Mutating a minibinder against a DcrB-related protein

The binder covers a surface of the DcrB-related protein from Morganellaceae made of an exposed strand edge, a neighbouring helix and the C-terminal tail. The structures and effects described here are all computed predictions, and none has been tested experimentally.

Target sequence: MSRDDKPADETFDDYVARQKQLLQRSLKDWQLLEEKPSVLGLDGIHGYLISSRYRPNKKQQVYQIQAVYPFSDTQTLIFTMSSPNAFNDEQWAWMNTLLLSFQPRG

Starting binder, 81 residues: QSLRSRLRTGYLAFEDDGQRIYLAIAMTLPEDEEEEASAVLPGHVLDLRVTPDGMTITTDLDLEDDFDEMERRPPPFFLQQ

Structure prediction before any mutation:
Amino acid sequence: MSRDDKPADETFDDYVARQKQLLQRSLKDWQLLEEKPSVLGLDGIHGYLISSRYRPNKKQQVYQIQAVYPFSDTQTLIFTMSSPNAFNDEQWAWMNTLLLSFQPRG
Amino acid sequence: QSLRSRLRTGYLAFEDDGQRIYLAIAMTLPEDEEEEASAVLPGHVLDLRVTPDGMTITTDLDLEDDFDEMERRPPPFFLQQ
């Protein structure tokens, strides 16, 4: 029988587009800073990496790097790194190392 | 339809050059599925275990501070459905 946790024919790309629209509607002053293809681990699961900023209130900003992957037919994996300040090159390298090293245990 | 009912999230906080960085690792999965995984931040190993009860991250990072602040605010995750 078909699964109910995923609309028939919704692709991962459609899922990501829908989630981005939700973020834009739900978070105050949400702004996309960068979006690019990204690969998880040595097995090469293809997803997206999104850098963004939003303002939870007038005094604070939150910068995020979010990486999202179609881990399996039934599972979506998301990494979110957050900071009140823009990320520097070392912090980006930490995120990239995390994503490249990710390995399911089998 | 709500993806939040199936979300399992683990949280880390660490300091880099005097700056507090928060990391959330989340997986949406059916209630009867489990996963285990590992990953690396430079100088540290993360071991992840996802069960029906939630996600556990085991690490050698010295987490002296304040997941409570991130956890008490809705985390700004990509998925809120």
């Amino acid at each position: 029988m078909s699964r109910d946790d995923k609309p028939a024919d919704e692709t991962f790309d459609d899922y990501v587009a829908r989630q981005k629209q939700l973020l834009q509607r739900s978070l105050k002053d949400w702004q996309l800073l960068e979006e690019k293809p990204s690969v998880l681990g040595l097995d090469g699961i293809h997803g997206y990496l999104i850098s963004s900023r939003y303002r939870p209130n007038k005094k604070q900003q939150v910068y995020q790097i979010q990486a999202v992957y179609p881990f399996s037919d039934t599972q979506t994996l998301i990494f979110t790194m957050s900071s009140p300040n823009a990320f520097n090159d070392e912090q980006w390298a930490w995120m990239n190392t995390l994503l490249l090293s990710f390995q399911p245990r089998g | 339809q709500s993806l939040r009912s199936r979300l399992r999230t683990g949280y880390l906080a660490f300091e880099d050059d005097g700056q507090r960085i928060y990391l959330a690792i989340a997986m949406t999965l059916p209630e009867d599925e489990e996963e285990e995984a590992s990953a690396v931040l430079p100088g540290h190993v993360l071991d992840l275990r996802v069960t029906p009860d939630g996600m556990t991250i085991t690490t050698d990072l010295d987490l002296e501070d304040d997941f409570d602040e991130m956890e008490r605010r809705p985390p700004p995750f990509f998925l809120q459905q």

The binder's second strand pairs with the target backbone from Thr76 to Ser82, while its third strand follows target Leu98 to Arg105. Its first strand lies against target Trp94, and its C-terminal loop reaches across the target's sheet. Each mutant is made from the best binder so far, the template, which is replaced only when a mutant improves on it. Residues belong to the binder unless assigned to the target.

The p.Leu3Tyr/p.Ala37Asn mutant is predicted to bind far less tightly than the template. Leu3 has no stable target contact, whereas Ala37, in the third strand, rests on target Phe102. The mutant cannot be placed reliably. A polar amide may be unwelcome against that ring, though the mutations are not separated.

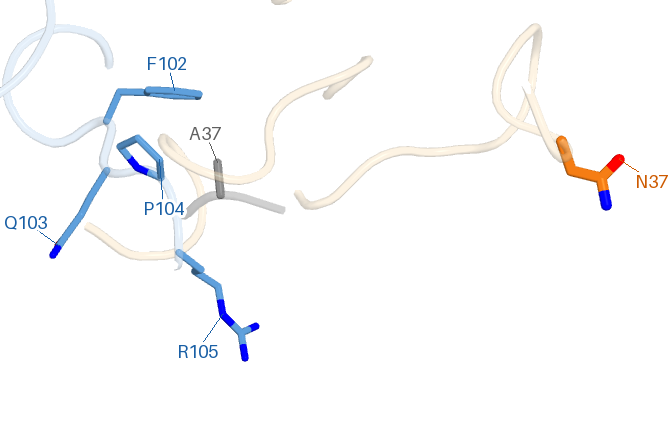
p.Ala37Asn overlaid on the template's pose near target Phe102 to Arg105, with the old side chain gray, the new one orange and target residues blue. Throughout, dashed lines are the polar contacts of just the one model drawn; some don't hold up in repeat predictions, and the text doesn't count them.

Compared with the template, p.Ala24Glu/p.Leu29Ile is predicted to preserve affinity. Position 24 pairs with target Thr80 through its backbone, which glutamate can do as well as alanine. Further along the second strand, isoleucine takes over leucine's contact with target Gln75.

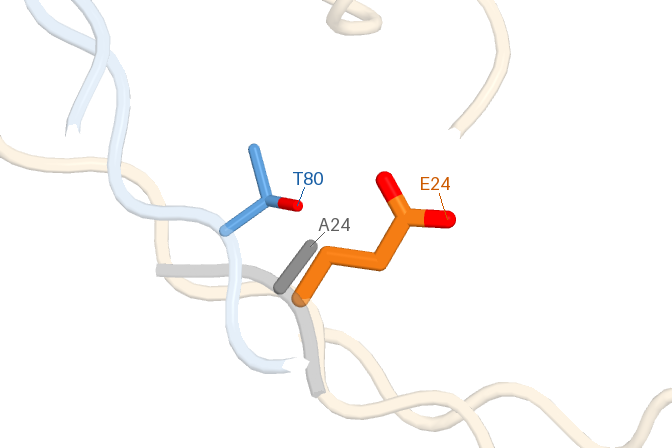
p.Ala24Glu beside target Thr80.

As a variant of the template, p.Ala39Gly/p.Phe78Leu is modelled as a far weaker binder. Ala39 normally touches target Phe102, and Phe78, in the C-terminal loop, lies among target Val16, Gln19, Ile50, Gln66 and Val68. No dependable complex emerges. Glycine could loosen the third strand while removing a packing methyl group, but the smaller loop residue may also contribute.

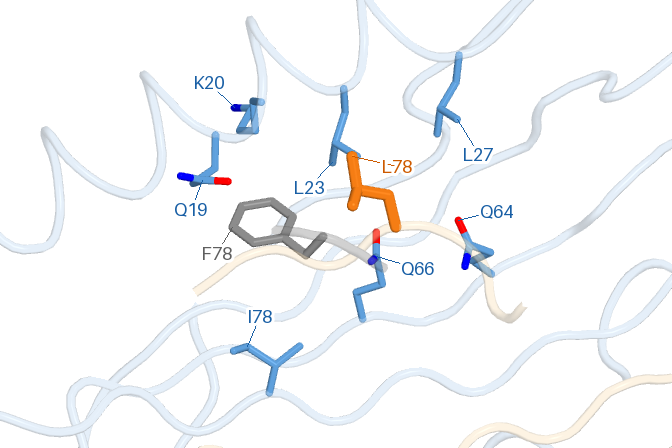
p.Phe78Leu overlaid on the template's pose near target Gln19, Leu23, Gln66 and Ile78.

Predicted engagement of the target is essentially unchanged with p.Ala24Glu/p.Phe77Pro. The backbone pairing with target Thr80 survives. Phe77 only grazes the target around Leu23 and Gln66, as does proline, so the aromatic ring seems to add little here.

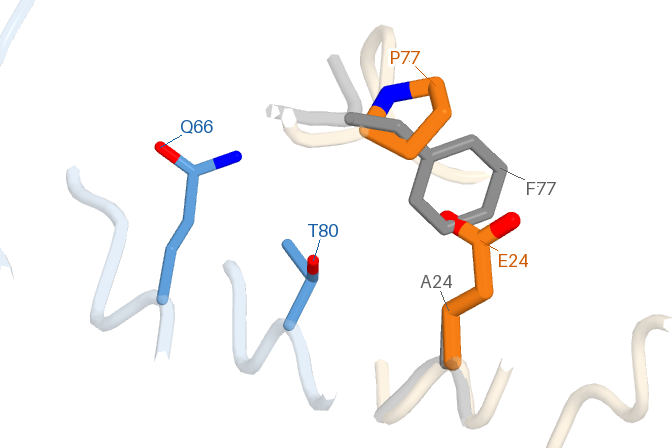
p.Phe77Pro and p.Ala24Glu with target Gln66 and Thr80.

The computed complex with p.Ala39Val/p.Leu79Ala is about as tight as the template's. Valine keeps the contact with target Phe102 and also reaches target Phe79 and Leu98, while shortening loop residue 79 gives up target Ile78. The gain and loss may cancel, or both may be unimportant.

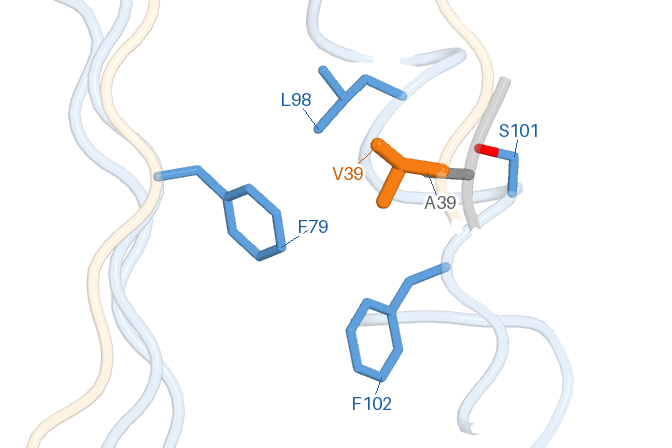
p.Ala39Val among target Phe79, Leu98, Ser101 and Phe102.

The third-strand pair p.Glu35Asn/p.Ser38Ile is predicted to reduce affinity. The shorter Asn35 still hydrogen bonds to target Gln75 but no longer lies against it, and nearby Glu33 loses its bond to target Thr74. Ile38 retains backbone pairing with target Gln103 and adds contact with target Arg105, apparently without making up the difference.

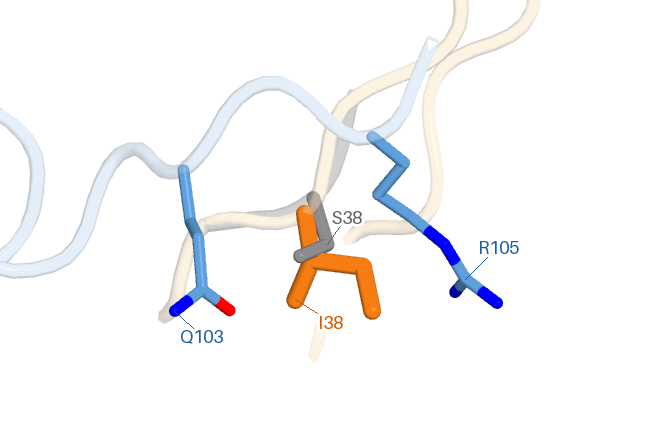
p.Ser38Ile beside target Gln103 and Arg105.

The p.Asp16Val/p.Leu41Lys mutant is expected to be a far weaker binder than the template. Asp16, in the first strand, hydrogen bonds to target Gln91 close to the like-charged target Glu90, and Leu41 skims target Trp94 and Leu98. With no trustworthy pose to inspect, I can only suspect that lysine's charge is costly beside this hydrophobic helix face.

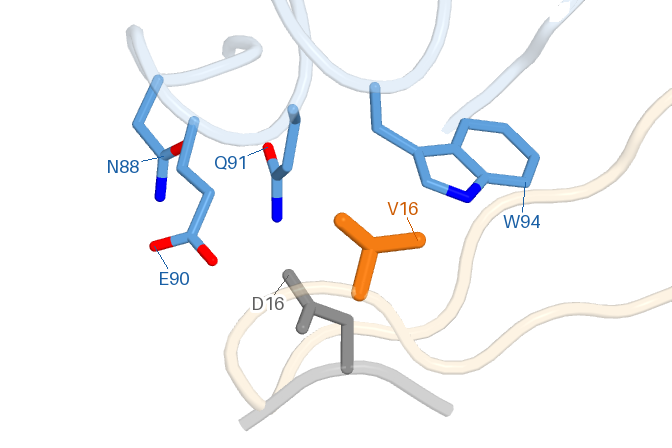
p.Asp16Val near target Asn88, Glu90, Gln91 and Trp94.

Modelled engagement holds steady with p.Leu23Met/p.Phe77Gly. The flexible methionine, in the second strand, keeps contact with target Leu98 and extends to target Met81, with no evident net benefit. Removing the side chain at 77 again suggests that its glancing contacts are dispensable in this template.

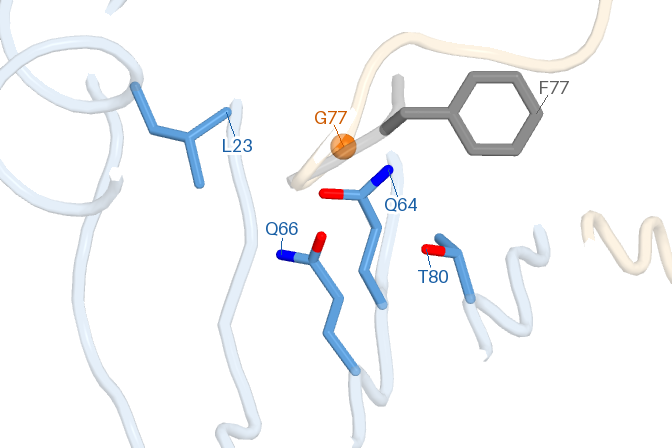
p.Phe77Gly near target Leu23, Gln64, Gln66 and Thr80.

The p.Ala24Glu/p.Ala37Phe mutant is predicted to bind about as tightly as the template. Glu24 keeps the usual backbone pairing. Where Ala37 meets only target Phe102, phenylalanine also covers target Phe71, Gln103 and Pro104. However, Leu29, Pro30 and Glu33 lose contacts at target Thr74 and Gln75, which may offset the broader packing.

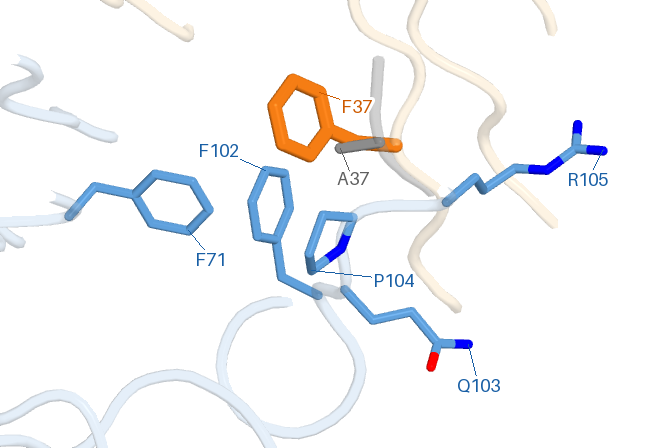
p.Ala37Phe with target Phe71 and Phe102 to Arg105.

Relative to the template, p.Ile25Leu/p.Arg73Lys is predicted to lower affinity. Either residue at 25 sits against target Phe79, and neither at loop position 73 holds the target consistently, so their contacts do not explain the loss. Perhaps the beta-branched isoleucine supports the pairing strand better.

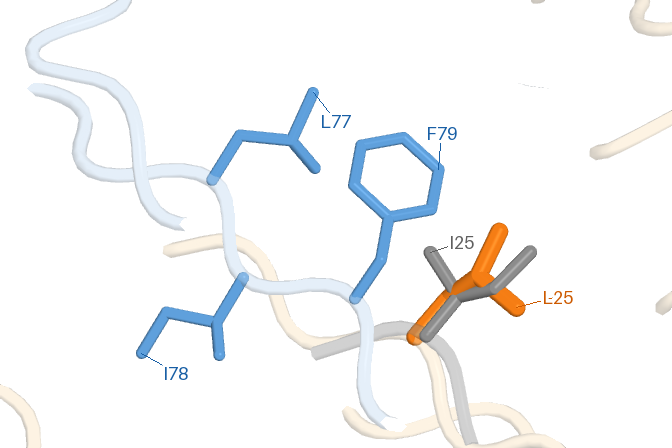
p.Ile25Leu beside target Leu77, Ile78 and Phe79.

The p.Asp16Arg/p.Ala37Phe mutant is modelled as a stronger binder and becomes the template. Arg16 trades the hydrogen bond to target Gln91 for contact with target Trp94 and removes a negative charge near target Glu90, although Asp17 now lies near that glutamate. Phe37 again spreads over target Phe71 and Phe102 to Pro104. Since Phe37 brings no gain alongside Glu24, Arg16 probably matters, alone or together with the new ring.

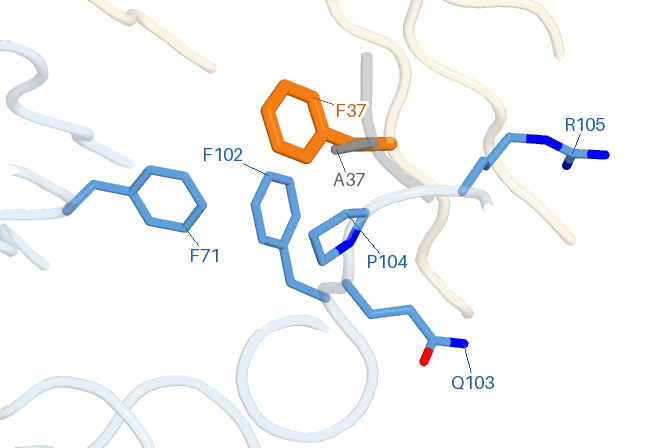
p.Ala37Phe among target Phe71, Phe102, Gln103, Pro104 and Arg105.

Predicted engagement wanes when p.Glu36Lys/p.Arg72Asp is added to this template. Lys36 keeps the backbone pairing and packing with target Arg105, but puts a positive charge beside it. In the loop, Asp72 loses the arginine's hydrogen bond to target Gln60. Either charge reversal could be responsible.

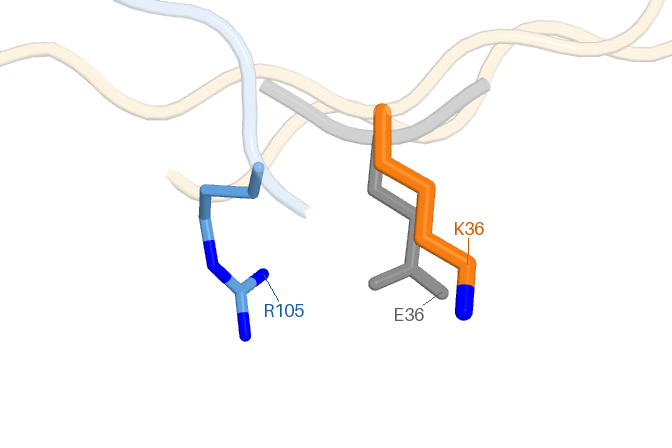
p.Glu36Lys beside target Arg105.

The computed complex with p.Leu3Pro/p.Leu46Ala is less tight than the template's. Position 3 stays off the interface, and fourth-strand Leu46 loses only a marginal touch on target Leu98. Yet that same target residue also loses its backbone bond to Val40 and its packing with Leu41, suggesting that Leu46 may brace the third strand.

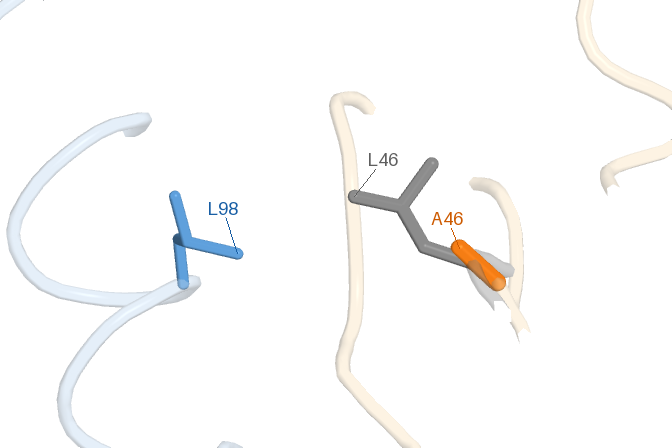
p.Leu46Ala near target Leu98.

The pair p.Ala26Met/p.Phe78Ser is predicted to leave affinity about where it is. Position 26 pairs through its backbone with target Ile78 in both designs. In this template, position 78 makes backbone hydrogen bonds to target Tyr15 and Gln19, and serine keeps them, which may be why the ring can go.

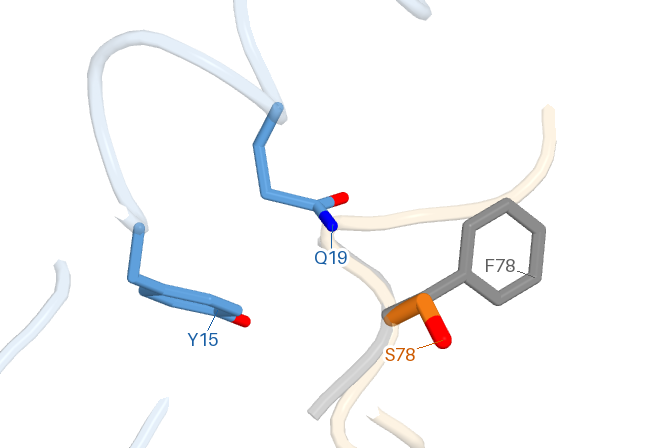
p.Phe78Ser with target Tyr15 and Gln19.

The p.Asp17Gly/p.Arg72Val mutant is expected to be a stronger binder, and both loop mutations join the template. Gly17 only brushes the target but removes the carboxylate near target Glu90. Val72 exchanges a hydrogen bond to target Gln60 for hydrophobic contact with target Val62. Less repulsion and new packing are both plausible causes, and this mutant cannot distinguish them.

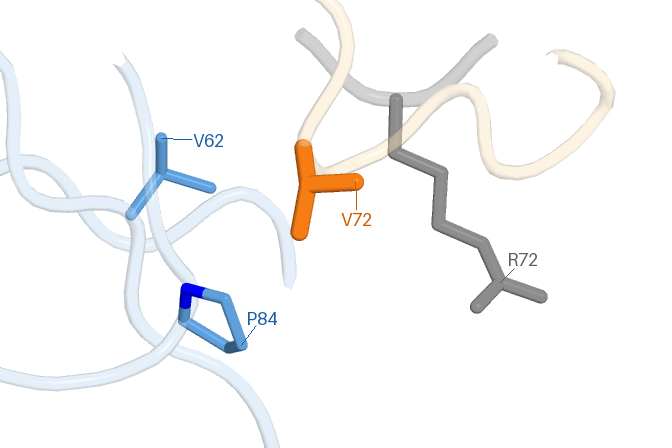
p.Arg72Val near target Val62 and Pro84, with the old binder overlaid on the new pose.

Modelled engagement weakens with p.Ala24Glu/p.Pro76Ser. Glu24 still pairs with target Thr80, while Ser76 grazes target Gln66 where proline has no stable contact. Elsewhere, Met27 loses its packing with target Phe71 and Gln75. Because earlier mutants tolerate Glu24, I suspect the loss of proline's stiffness in the loop.

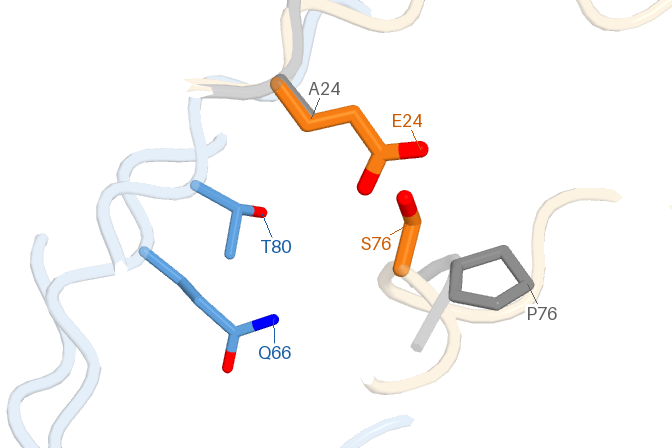
p.Ala24Glu and p.Pro76Ser with target Gln66 and Thr80.

The p.Ala24Glu/p.Pro42Ala mutant is predicted to bind about as tightly as the template. Ala42, just beyond the third strand, lets go of target Thr97 but stays on target Trp94, and the pairing at 24 is intact. Tolerance of Glu24 here strengthens the suspicion that Ser76 causes the preceding loss.

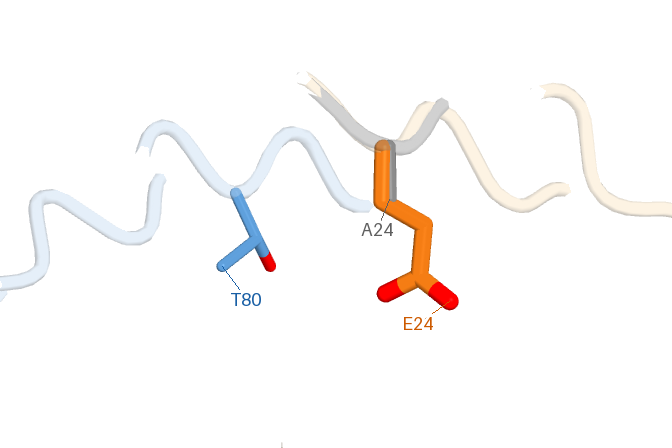
p.Ala24Glu next to target Thr80.

Compared with the template, p.Phe37Ile/p.Pro42Val is predicted to reduce affinity sharply. Phe37 nestles among target Phe71, Leu77 and Phe102 to Pro104, and Pro42 lies on target Trp94 and Thr97. Neither replacement keeps a stable contact, the binder shifts, and hydrogen bonds to target Gln75 disappear. Since position 42 accepts alanine, losing the ring is the likelier cause, although branched valine could bring its own problem.

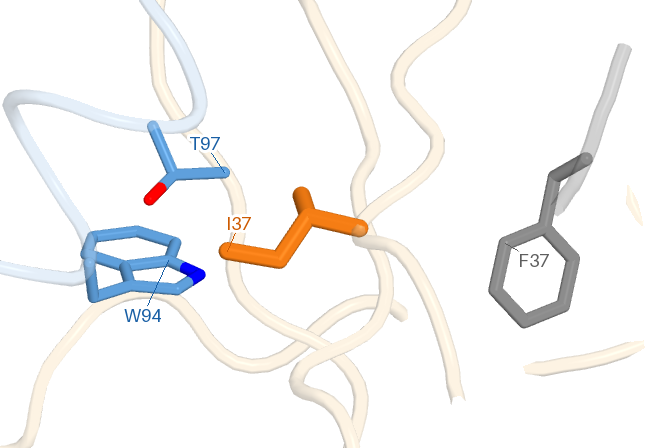
p.Phe37Ile with target Trp94 and Thr97, the old binder overlaid on the new pose.

As a variant of the template, p.Leu48Phe/p.Leu79Met is modelled as a weaker binder. Both leucine and phenylalanine at 48, in the fourth strand, rest against target Phe102, while Met79 gives up the loop leucine's faint contact with target Gln19. Phe37 also loses touch with target Leu77, so a second ring may crowd this patch, though the loop mutation cannot be ruled out.

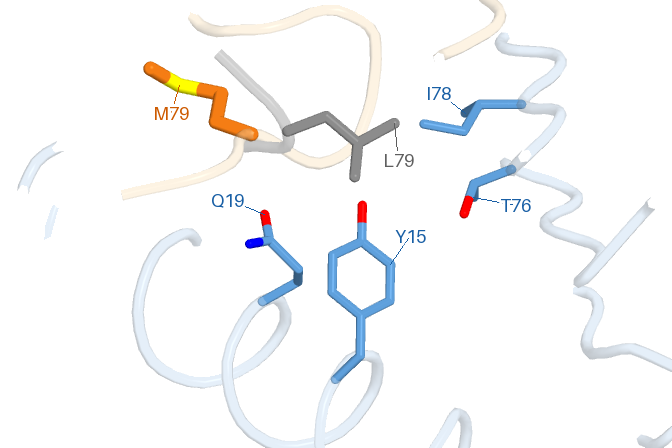
p.Leu79Met near target Tyr15, Gln19, Thr76 and Ile78.

The best design therefore carries p.Asp16Arg/p.Asp17Gly/p.Ala37Phe/p.Arg72Val, and it is predicted to bind far better than the starting binder, through a confidently modelled interface.

Final binder sequence: QSLRSRLRTGYLAFERGGQRIYLAIAMTLPEDEEEEFSAVLPGHVLDLRVTPDGMTITTDLDLEDDFDEMEVRPPPFFLQQ

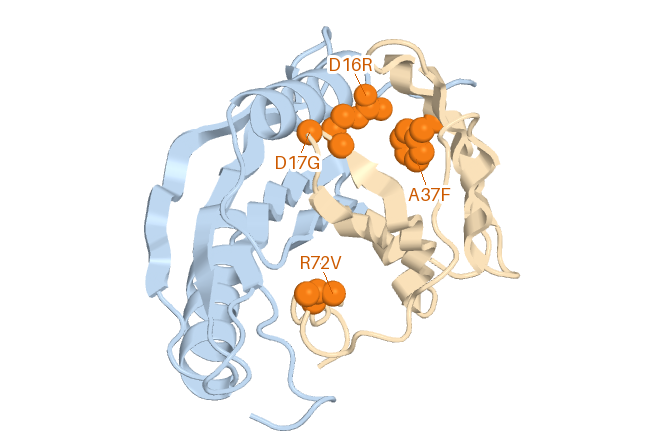
The whole final complex, with the target pale blue, the binder pale orange and side chains that differ from the start as orange spheres.

The predictions favor a binder that keeps its backbone paired with the target's strand edge and tail, with hydrophobic side chains filling the space between. Ile21, Leu23, Ile25 and Met27 provide that face on the second strand, whereas backbone-paired positions 24 and 26 accept longer residues. Around target Phe102, the favored arrangement is phenylalanine at 37, a small nonpolar residue at 39 and leucine at 48. Phe14, Arg16, Leu41 and Pro42 cover target Trp94, Glu35 bonds to target Gln75, and Asp47 forms a salt bridge with target Arg105. The best design also has no acid at 16 or 17, near target Glu90, and a valine at 72 against target Val62.

Because the mutations come in pairs, the things to avoid are inferences. The predictions disfavor designs with asparagine or isoleucine at 37, glycine at 39, phenylalanine at 48, or lysine at 41 or beside target Arg105 at 36. They also favor leaving Ile25, Leu46 and Pro76 alone, probably because these residues hold the contacting segments in shape.